Reading the interface between a minibinder and a nitrite reductase subunit

The surface covered by this binder was made mostly of beta strands, with an exposed stretch of backbone, a few hydrophobic side chains and some charged residues around them. It belongs to the small subunit of nitrite reductase (NADH) from Actinomycetes.

Target sequence: MKITPGEGAVDWIRVCALDAVPRDGAVAVLVGDAQVTVVRLADDTLYAVSHRDPVSGANVMARGIVGSATVDGVEVPTITSPMFKQVYDLRDGRCLTDRGAVLATWEVRLHGGDVEIGPTRVGAGSATAADGPTDTEVATTS

Starting 66-residue minibinder: MRKRLVKYLRKRLKKYGVEVSIEDDWVVLDKNGNVMRVPIQESAKQTIRNVLMMAYALGFIAEDVN

Backbone model:
């Protein structure tokens, strides 16, 4: 990858083999200093979200319940925190049960049997790699 | 295990107006057009706990089962 993190270019980081992620399950991995939960659906669709539950502050999301729920007539994939039972939309990290909470997301792909994650956090509302002050992003949100 | 799982959940959740079914390897709950799905695990007990936890979080049921 010759691409620098930022606009339109992604330096993919290999984090694990696909087979390390249980189907309809999740594992925690490191992406730089961030703990990231990789979720694998039964059809091998992948999502990457923060391992830190923004409601509890605990690094627990890899122990969450993978599932789906209908939101406004549309089925969305979800992960439910094991601590405070918050349900997050895996696509964009919005919390379906607490409108003020957002779970950070990352770009993720399957490449040559490996899970690769973009180095720049996306979602939680698309939090950038830059350290924002007190916005609604990042594991350091208080 | 699937038939007993569904029978148990239907009986337990009927008072909340929740319909229970199985699709592929998922437990499906439907309450007034609001649908949630939870994967069936190797343990029926674990599957039931996961279903009830998510159902409570989403407001399908009123009781916390943990």
């Amino acid at each position: 990858m010759k691409i620098t993190p930022g606009e339109g270019a992604v330096d993919w980081i290999r984090v694990c083999a696909l087979d390390a992620v249980p189907r309809d399950g999740a594992v925690a991995v490191l992406v730089g200093d961030a703990q990231v939960t990789v979720v694998r659906l039964a059809d091998d669709t992948l999502y990457a979200v923060s391992h830190r539950d923004p409601v509890s502050g605990a690094n627990v999301m890899a122990r969450g319940i993978v599932g789906s729920a209908t939101v406004d007539g549309v089925e969305v994939p979800t992960i439910t925190s094991p601590m405070f039972k918050q349900v997050y939309d895996l696509r964009d990290g919005r919390c379906l049960t607490d409108r003020g909470a957002v779970l950070a997301t990352w770009e993720v792909r399957l490449h040559g049997g490996d899970v690769e994650i973009g180095p720049t956090r996306v979602g939680a509302g698309s939090a950038t790699a830059a350290d924002g002050p007190t916005d609604t992003e990042v594991a350091t949100t208080s | 295990m699937r038939k007993r799982l569904v029978k148990y959940l239907r009986k337990r959740l009927k008072k909340y107006g929740v319909e229970v079914s199985i699709e592929d390897d998922w437990v499906v709950l439907d309450k007034n057009g609001n649908v949630m799905r939870v994967p069936i695990q190797e343990s029926a007990k674990q599957t039931i706990r996961n279903v009830l936890m998510m159902a409570y979080a989403l407001g399908f049921i009123a009781e916390d089962v943990n």

The binder's third strand paired with the target through backbone hydrogen bonds, Val35 to target Thr70 and Arg37 to target Ser68. Arg37 also formed a salt bridge with target Glu75, and Pro39 rested against target Asp24 and Val66. The binder's second helix lay across target Ile65, Lys85 and Val87, while its loop residue Asp64 made a salt bridge with the same lysine.

All structures and effects on binding described here were computed with a model, and none was measured. Each mutant was built on, and compared with, the best design so far, called the reference.

The double mutant Y56F/L58K ranked far worse than the starting design. In the second helix, Tyr56 had leaned on target Lys85 and Leu58 on target Val87, and the mutant could not be placed on the target with confidence. Putting a charge against a valine was a plausible cause, although its effect could not be separated from the loss of the tyrosine hydroxyl.

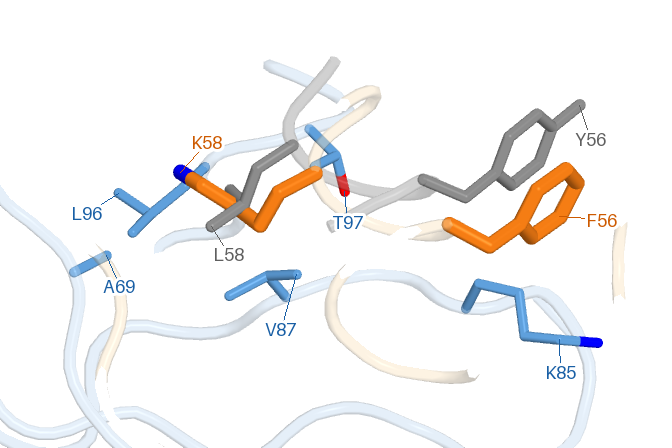
Y56F/L58K near target Lys85 and Val87, with old side chains in gray, new ones in orange and target residues in blue. Dashes in these pictures mark polar contacts in a single prediction; the text goes by what most predictions agree on, which may be fewer bonds.

V35N was expected to reduce affinity. The asparagine kept the strand's backbone bonds to target Thr70 and added a side-chain hydrogen bond to it. Elsewhere, binder Trp26 gained contact with target Gly67, and Arg37 lay less closely against target Glu75. Asparagine suits a beta strand less well than valine, which may have outweighed the extra bond.

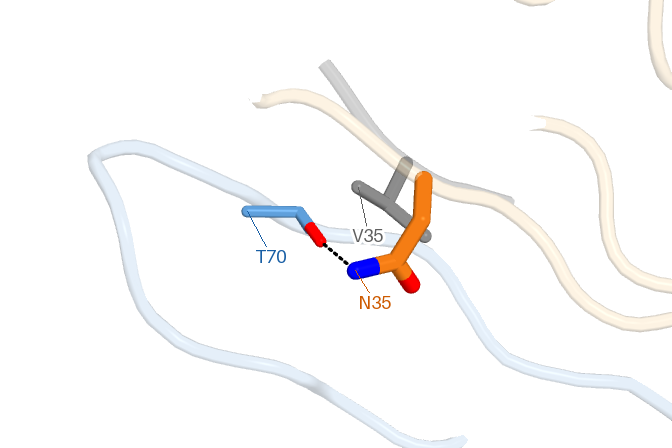
V35N beside target Thr70.

With M53D, the modelled interaction got weaker. Met53 had reached from the second helix to target Ile65 and Lys85, whereas aspartate held on to neither, despite the lysine's opposite charge. Binder Tyr56 also left Lys85, though Trp26 met target Gly67. A short, charged side chain was probably a poor cover for the isoleucine.

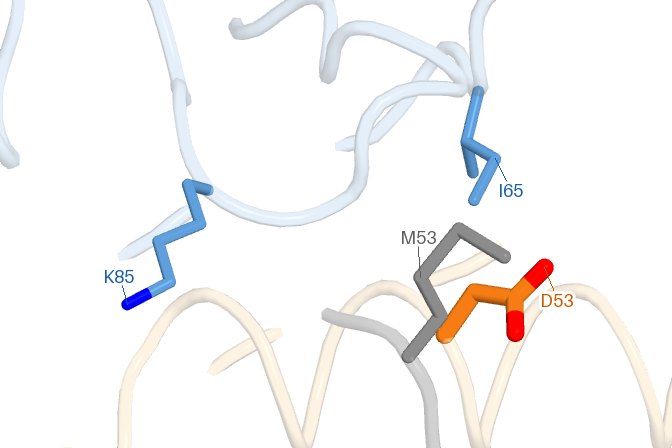
M53D with target Ile65 and Lys85.

L58F ranked far worse. Leucine had sat against target Val87, and with phenylalanine the model found no reliable binding arrangement. Both residues are hydrophobic, so size or shape seemed to matter here, with the rigid ring perhaps too large for the space.

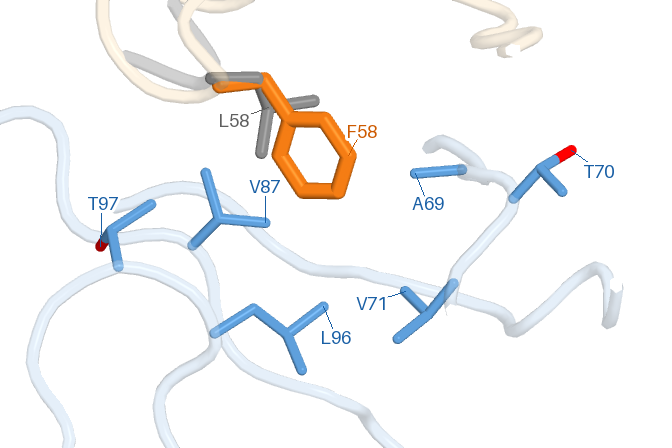
L58F among target Ala69, Val71, Val87 and Leu96.

Q41R was expected to enhance affinity. Gln41, in the loop after the third strand, had no lasting contact with the target, but arginine made a hydrogen bond to the backbone of target Asp24. Its length and its several hydrogen bond donors probably helped it bridge the gap. This mutant became the reference.

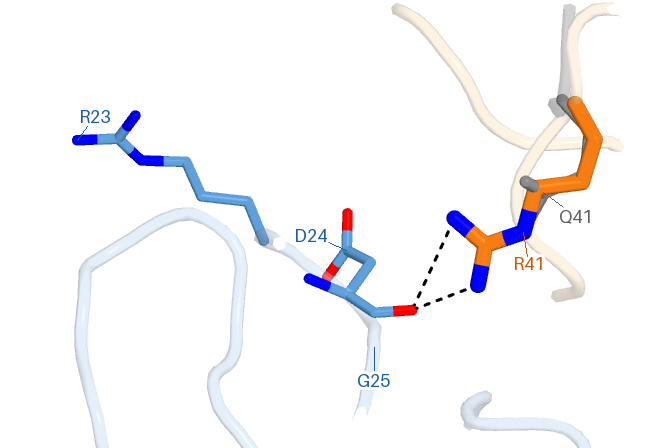
Q41R beside target Arg23, Asp24 and Gly25.

M36Y/D64H made the modelled interaction much weaker. Met36, in the third strand, had only grazed target Ser68 and Ala69. Tyrosine settled against Ala69, but close contact was lost between binder Arg37 and target Glu75 and between binder Met53 and target Ile65. Asp64 no longer had a steady partner in this reference, and histidine found none. The ring may have shifted the binder, though neither substitution was tested alone.

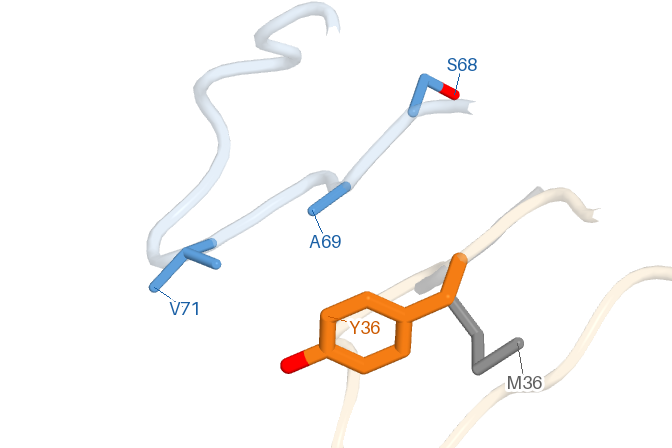
M36Y with target Ser68, Ala69 and Val71.

A57E was predicted to reduce affinity sharply. Ala57, in the second helix, had been tucked against target Lys85, and the mutant gave no trustworthy complex. Glutamate next to lysine might suggest a salt bridge, but the site probably had too little room for it.

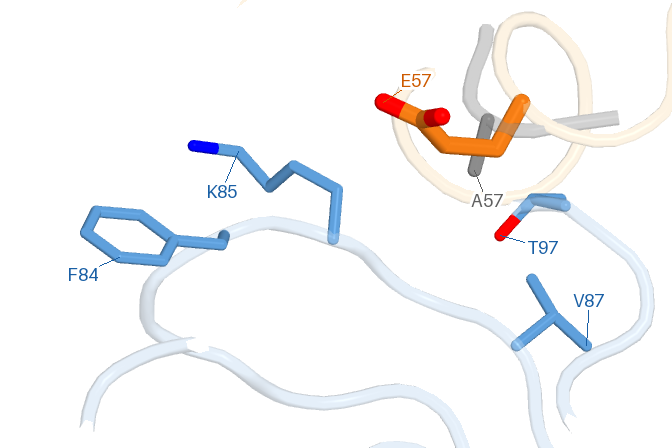
A57E near target Phe84, Lys85 and Val87.

M54F ranked far worse than the reference. Met54, also in the second helix, had lightly brushed target Ser68, Ala69, Thr78, Thr80 and Val87, while phenylalanine pressed against Gly67, Ser68 and Val87. These firmer contacts did not explain the result, though a rigid ring may fit less comfortably than a flexible chain.

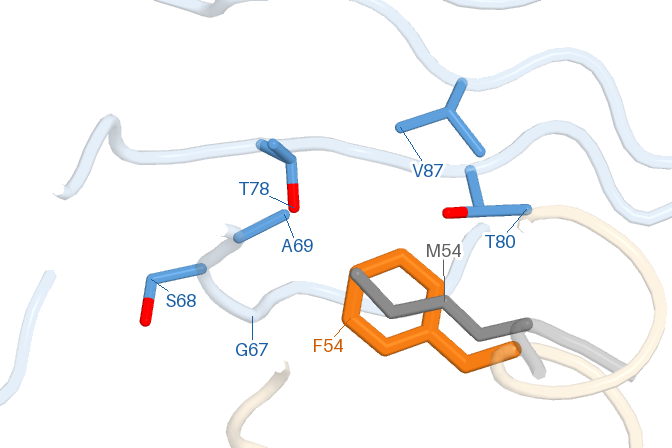
M54F among target Gly67, Ser68, Thr80 and Val87.

R41W weakened the modelled interaction. The arginine's hydrogen bond to the backbone of target Asp24 disappeared, and tryptophan merely skimmed Arg23 and Asp24. This suggested that the loop position benefited from a well-placed donor more than from bulk.

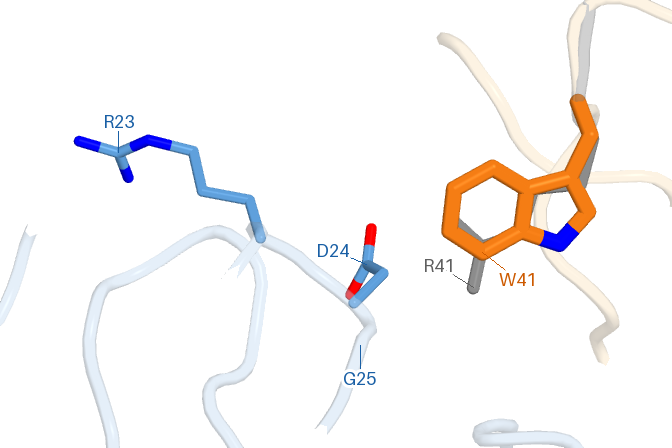
R41W beside target Arg23, Asp24 and Gly25.

For A57H, a large drop in affinity was predicted. Where alanine had fitted against target Lys85, histidine left the binder without a convincing position. Glutamate and histidine differ in chemistry but are both larger than alanine, which pointed to a shortage of space.

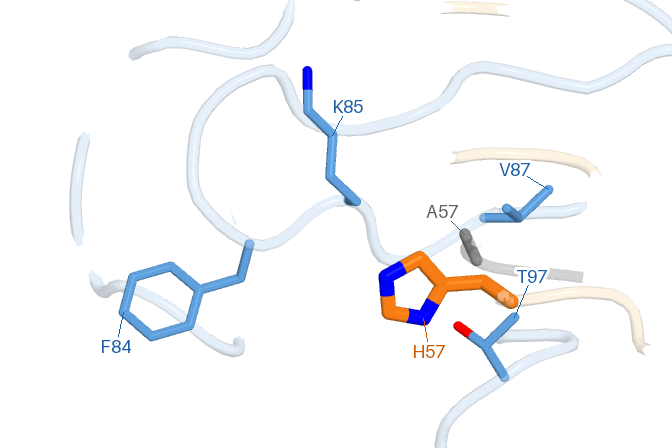
A57H near target Phe84, Lys85 and Val87.

R37G ranked better. Glycine gave up the arginine's salt bridge and packing with target Glu75 but preserved the backbone bond to target Ser68. Meanwhile Trp26, on the binder's second strand, gained a hydrogen bond to target Asp24 and contact with Ser68. Removing the long side chain apparently let the tryptophan settle onto the target. R37G joined Q41R in the reference.

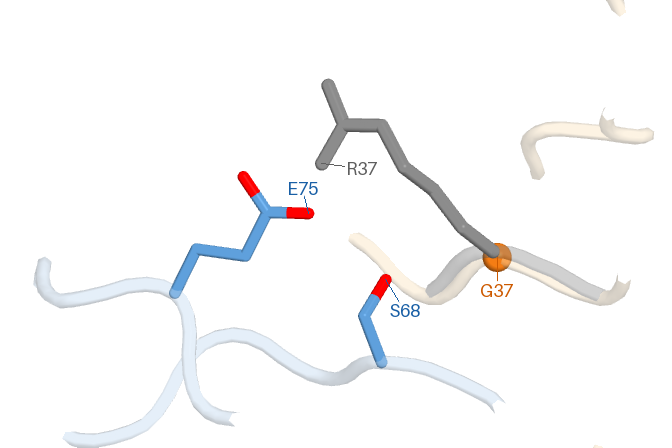
R37G with target Ser68 and Glu75.

The modelled interaction became much weaker with G37H. Histidine kept the backbone pairing and added hydrogen bonds to target Ser68 and Glu75. However, binder Trp26 lost its bond to Asp24 and its contact with Ser68, and binder Val38 came away from target Ile65. The new bonds seemed to be worth less than the contacts they displaced.

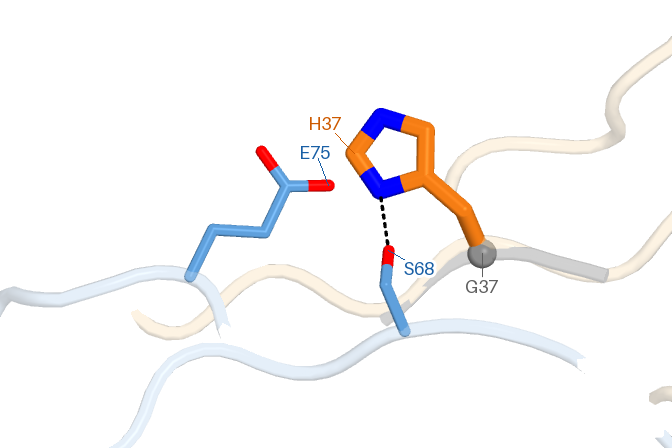
G37H with target Ser68 and Glu75.

M53T/A62S was expected to enhance affinity. Met53 had touched target Ile65, Pro82 and Lys85, and the smaller threonine retained Ile65 and Lys85, perhaps thanks to a methyl group that aspartate lacks. Loop position 62 had no steady target contact before or after. The contacts did not explain the gain or show which substitution produced it, and both were carried into the reference.

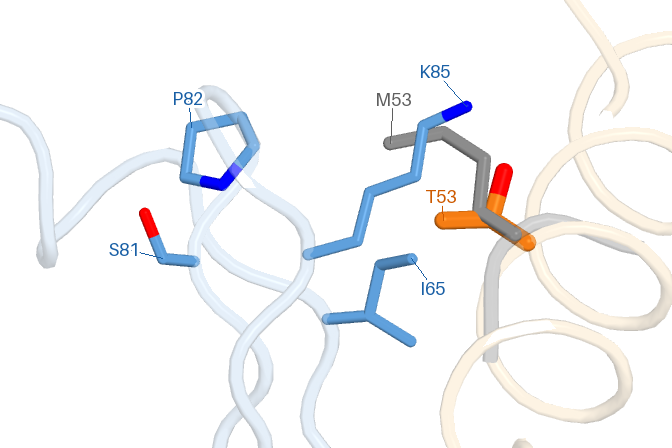
M53T near target Ile65, Pro82 and Lys85.

G37R, which restored the original residue, ranked worse. The salt bridge to target Glu75 returned, as did the contacts of binder Pro39 with target Val66 and binder Tyr56 with target Lys85. Yet Trp26 lost its hydrogen bond to Asp24 and its contact with Ser68, supporting the idea that a large side chain at 37 competed with the tryptophan.

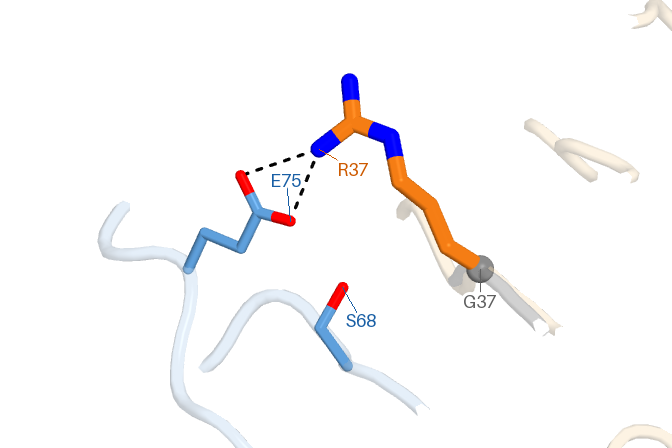
G37R with target Ser68 and Glu75.

Y16F left the predicted affinity about the same. Neither ring at this position in the first helix engaged the target, so removing the hydroxyl had little apparent consequence. The reference kept its tyrosine.

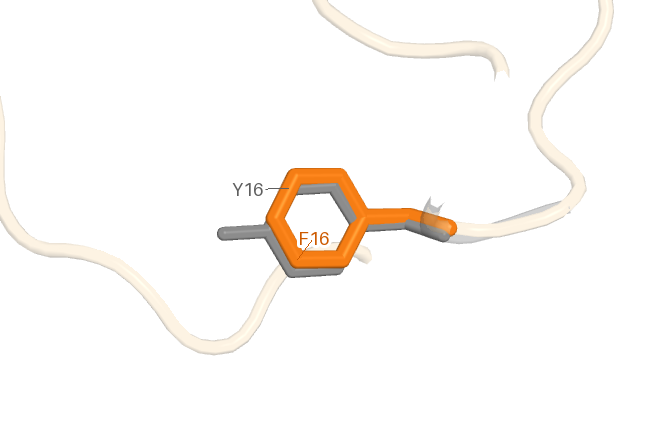
Y16F, with no target residue close enough to be drawn.

N50L/V65D ranked far worse. In the reference, Asn50 of the second helix lay against target Ile65, and the binder's own Val65, near its C terminus, just reached target Lys85. The mutant's placement was too uncertain to read contacts from, so the loss could have come from either substitution or both.

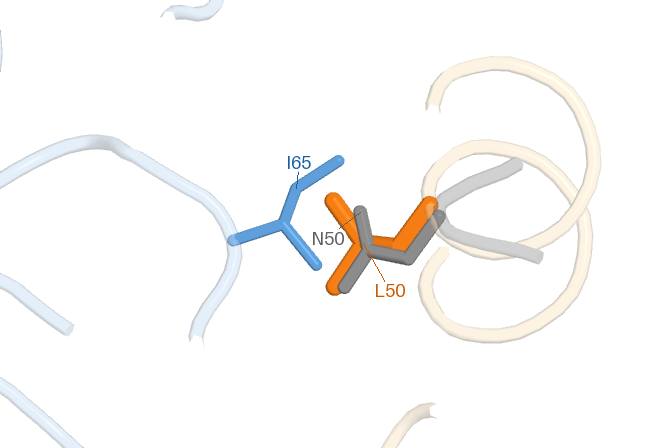
N50L beside target Ile65.

With K7E, the modelled interaction was essentially unchanged. This reversed a charge in the first helix, where neither lysine nor glutamate made steady contact with the target. The substitution was not kept.

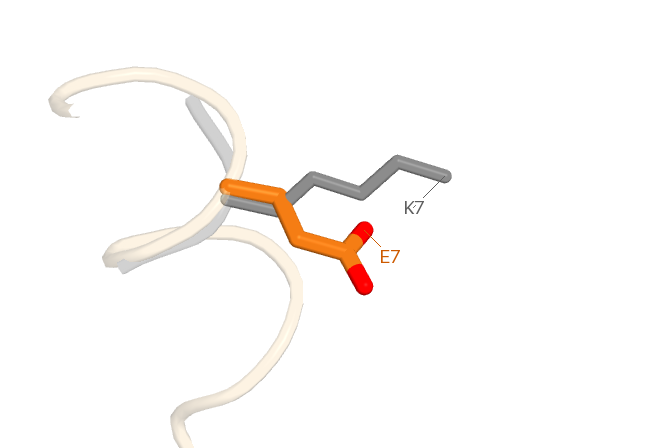
K7E, with no target residue close enough to be drawn.

M36Q/R41W was expected to reduce affinity greatly. Met36 had made glancing contact with target Ser68 and Ala69, and Arg41 had bonded to the backbone of target Asp24. With both replaced, no dependable complex emerged. R41W alone had been less damaging, which hinted that glutamine added to the cost, although that comparison involved an earlier reference.

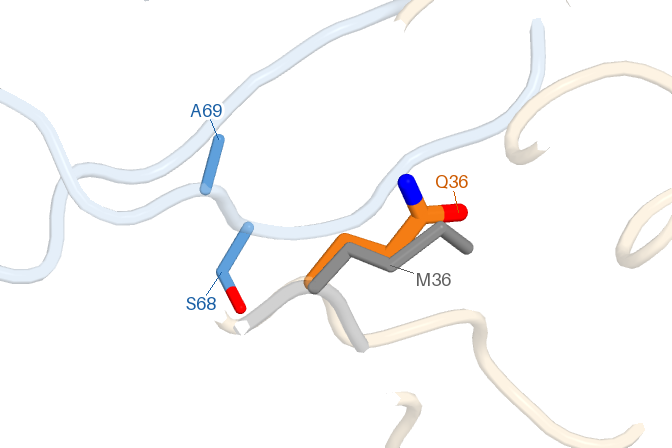
M36Q with target Ser68 and Ala69.

Y16F/G37R ranked worse. Position 16 again stayed clear of the target, while arginine recovered its salt bridge and packing with target Glu75. Binder Pro39 and Tyr56 regained target Val66 and Lys85 respectively, but Trp26 lost contact with target Ser68. Given how each substitution had behaved alone, G37R was the likely cause.

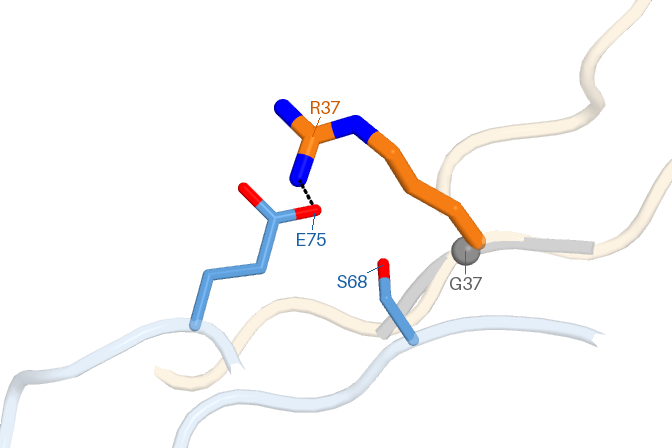
G37R, from the double mutant, with target Ser68 and Glu75.

The best design overall was R37G/Q41R/M53T/A62S, which ranked far better than the start and had a confidently predicted interface.

Final sequence: MRKRLVKYLRKRLKKYGVEVSIEDDWVVLDKNGNVMGVPIRESAKQTIRNVLTMAYALGFISEDVN

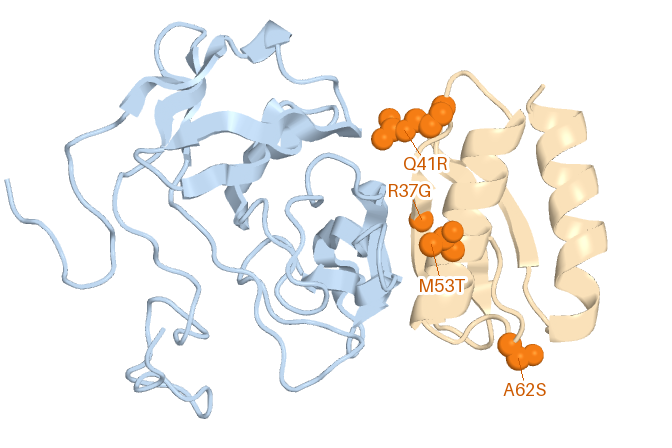
The whole final complex, with the target in pale blue, the binder in pale orange and the side chains that differ from the start as orange spheres.

Taken together, the predictions favored a binder that pairs a strand with the target's backbone, through positions 35 and 37 to target Thr70 and Ser68. Valine was preferred to asparagine at 35. Glycine was preferred to arginine or histidine at 37, apparently because it let Trp26 lie against target Asp24, Gly67 and Ser68 and hydrogen bond to the aspartate. Binder Pro39 also rested on Asp24, whose backbone was best reached by a long donor, arginine, at 41.

Along the second helix, the predictions favored modest, uncharged side chains: Asn50 and Thr53 joining the strand's Val38 on target Ile65, Thr53 and a small Ala57 against target Lys85, and an aliphatic Leu58 on target Val87. They argued against aromatic rings at 54 and 58, larger residues at 57 and aspartate at 53, and less clearly against replacing Met36. Extra hydrogen bonds or a salt bridge to target Glu75 were not favored when they came at the expense of the tryptophan's fit.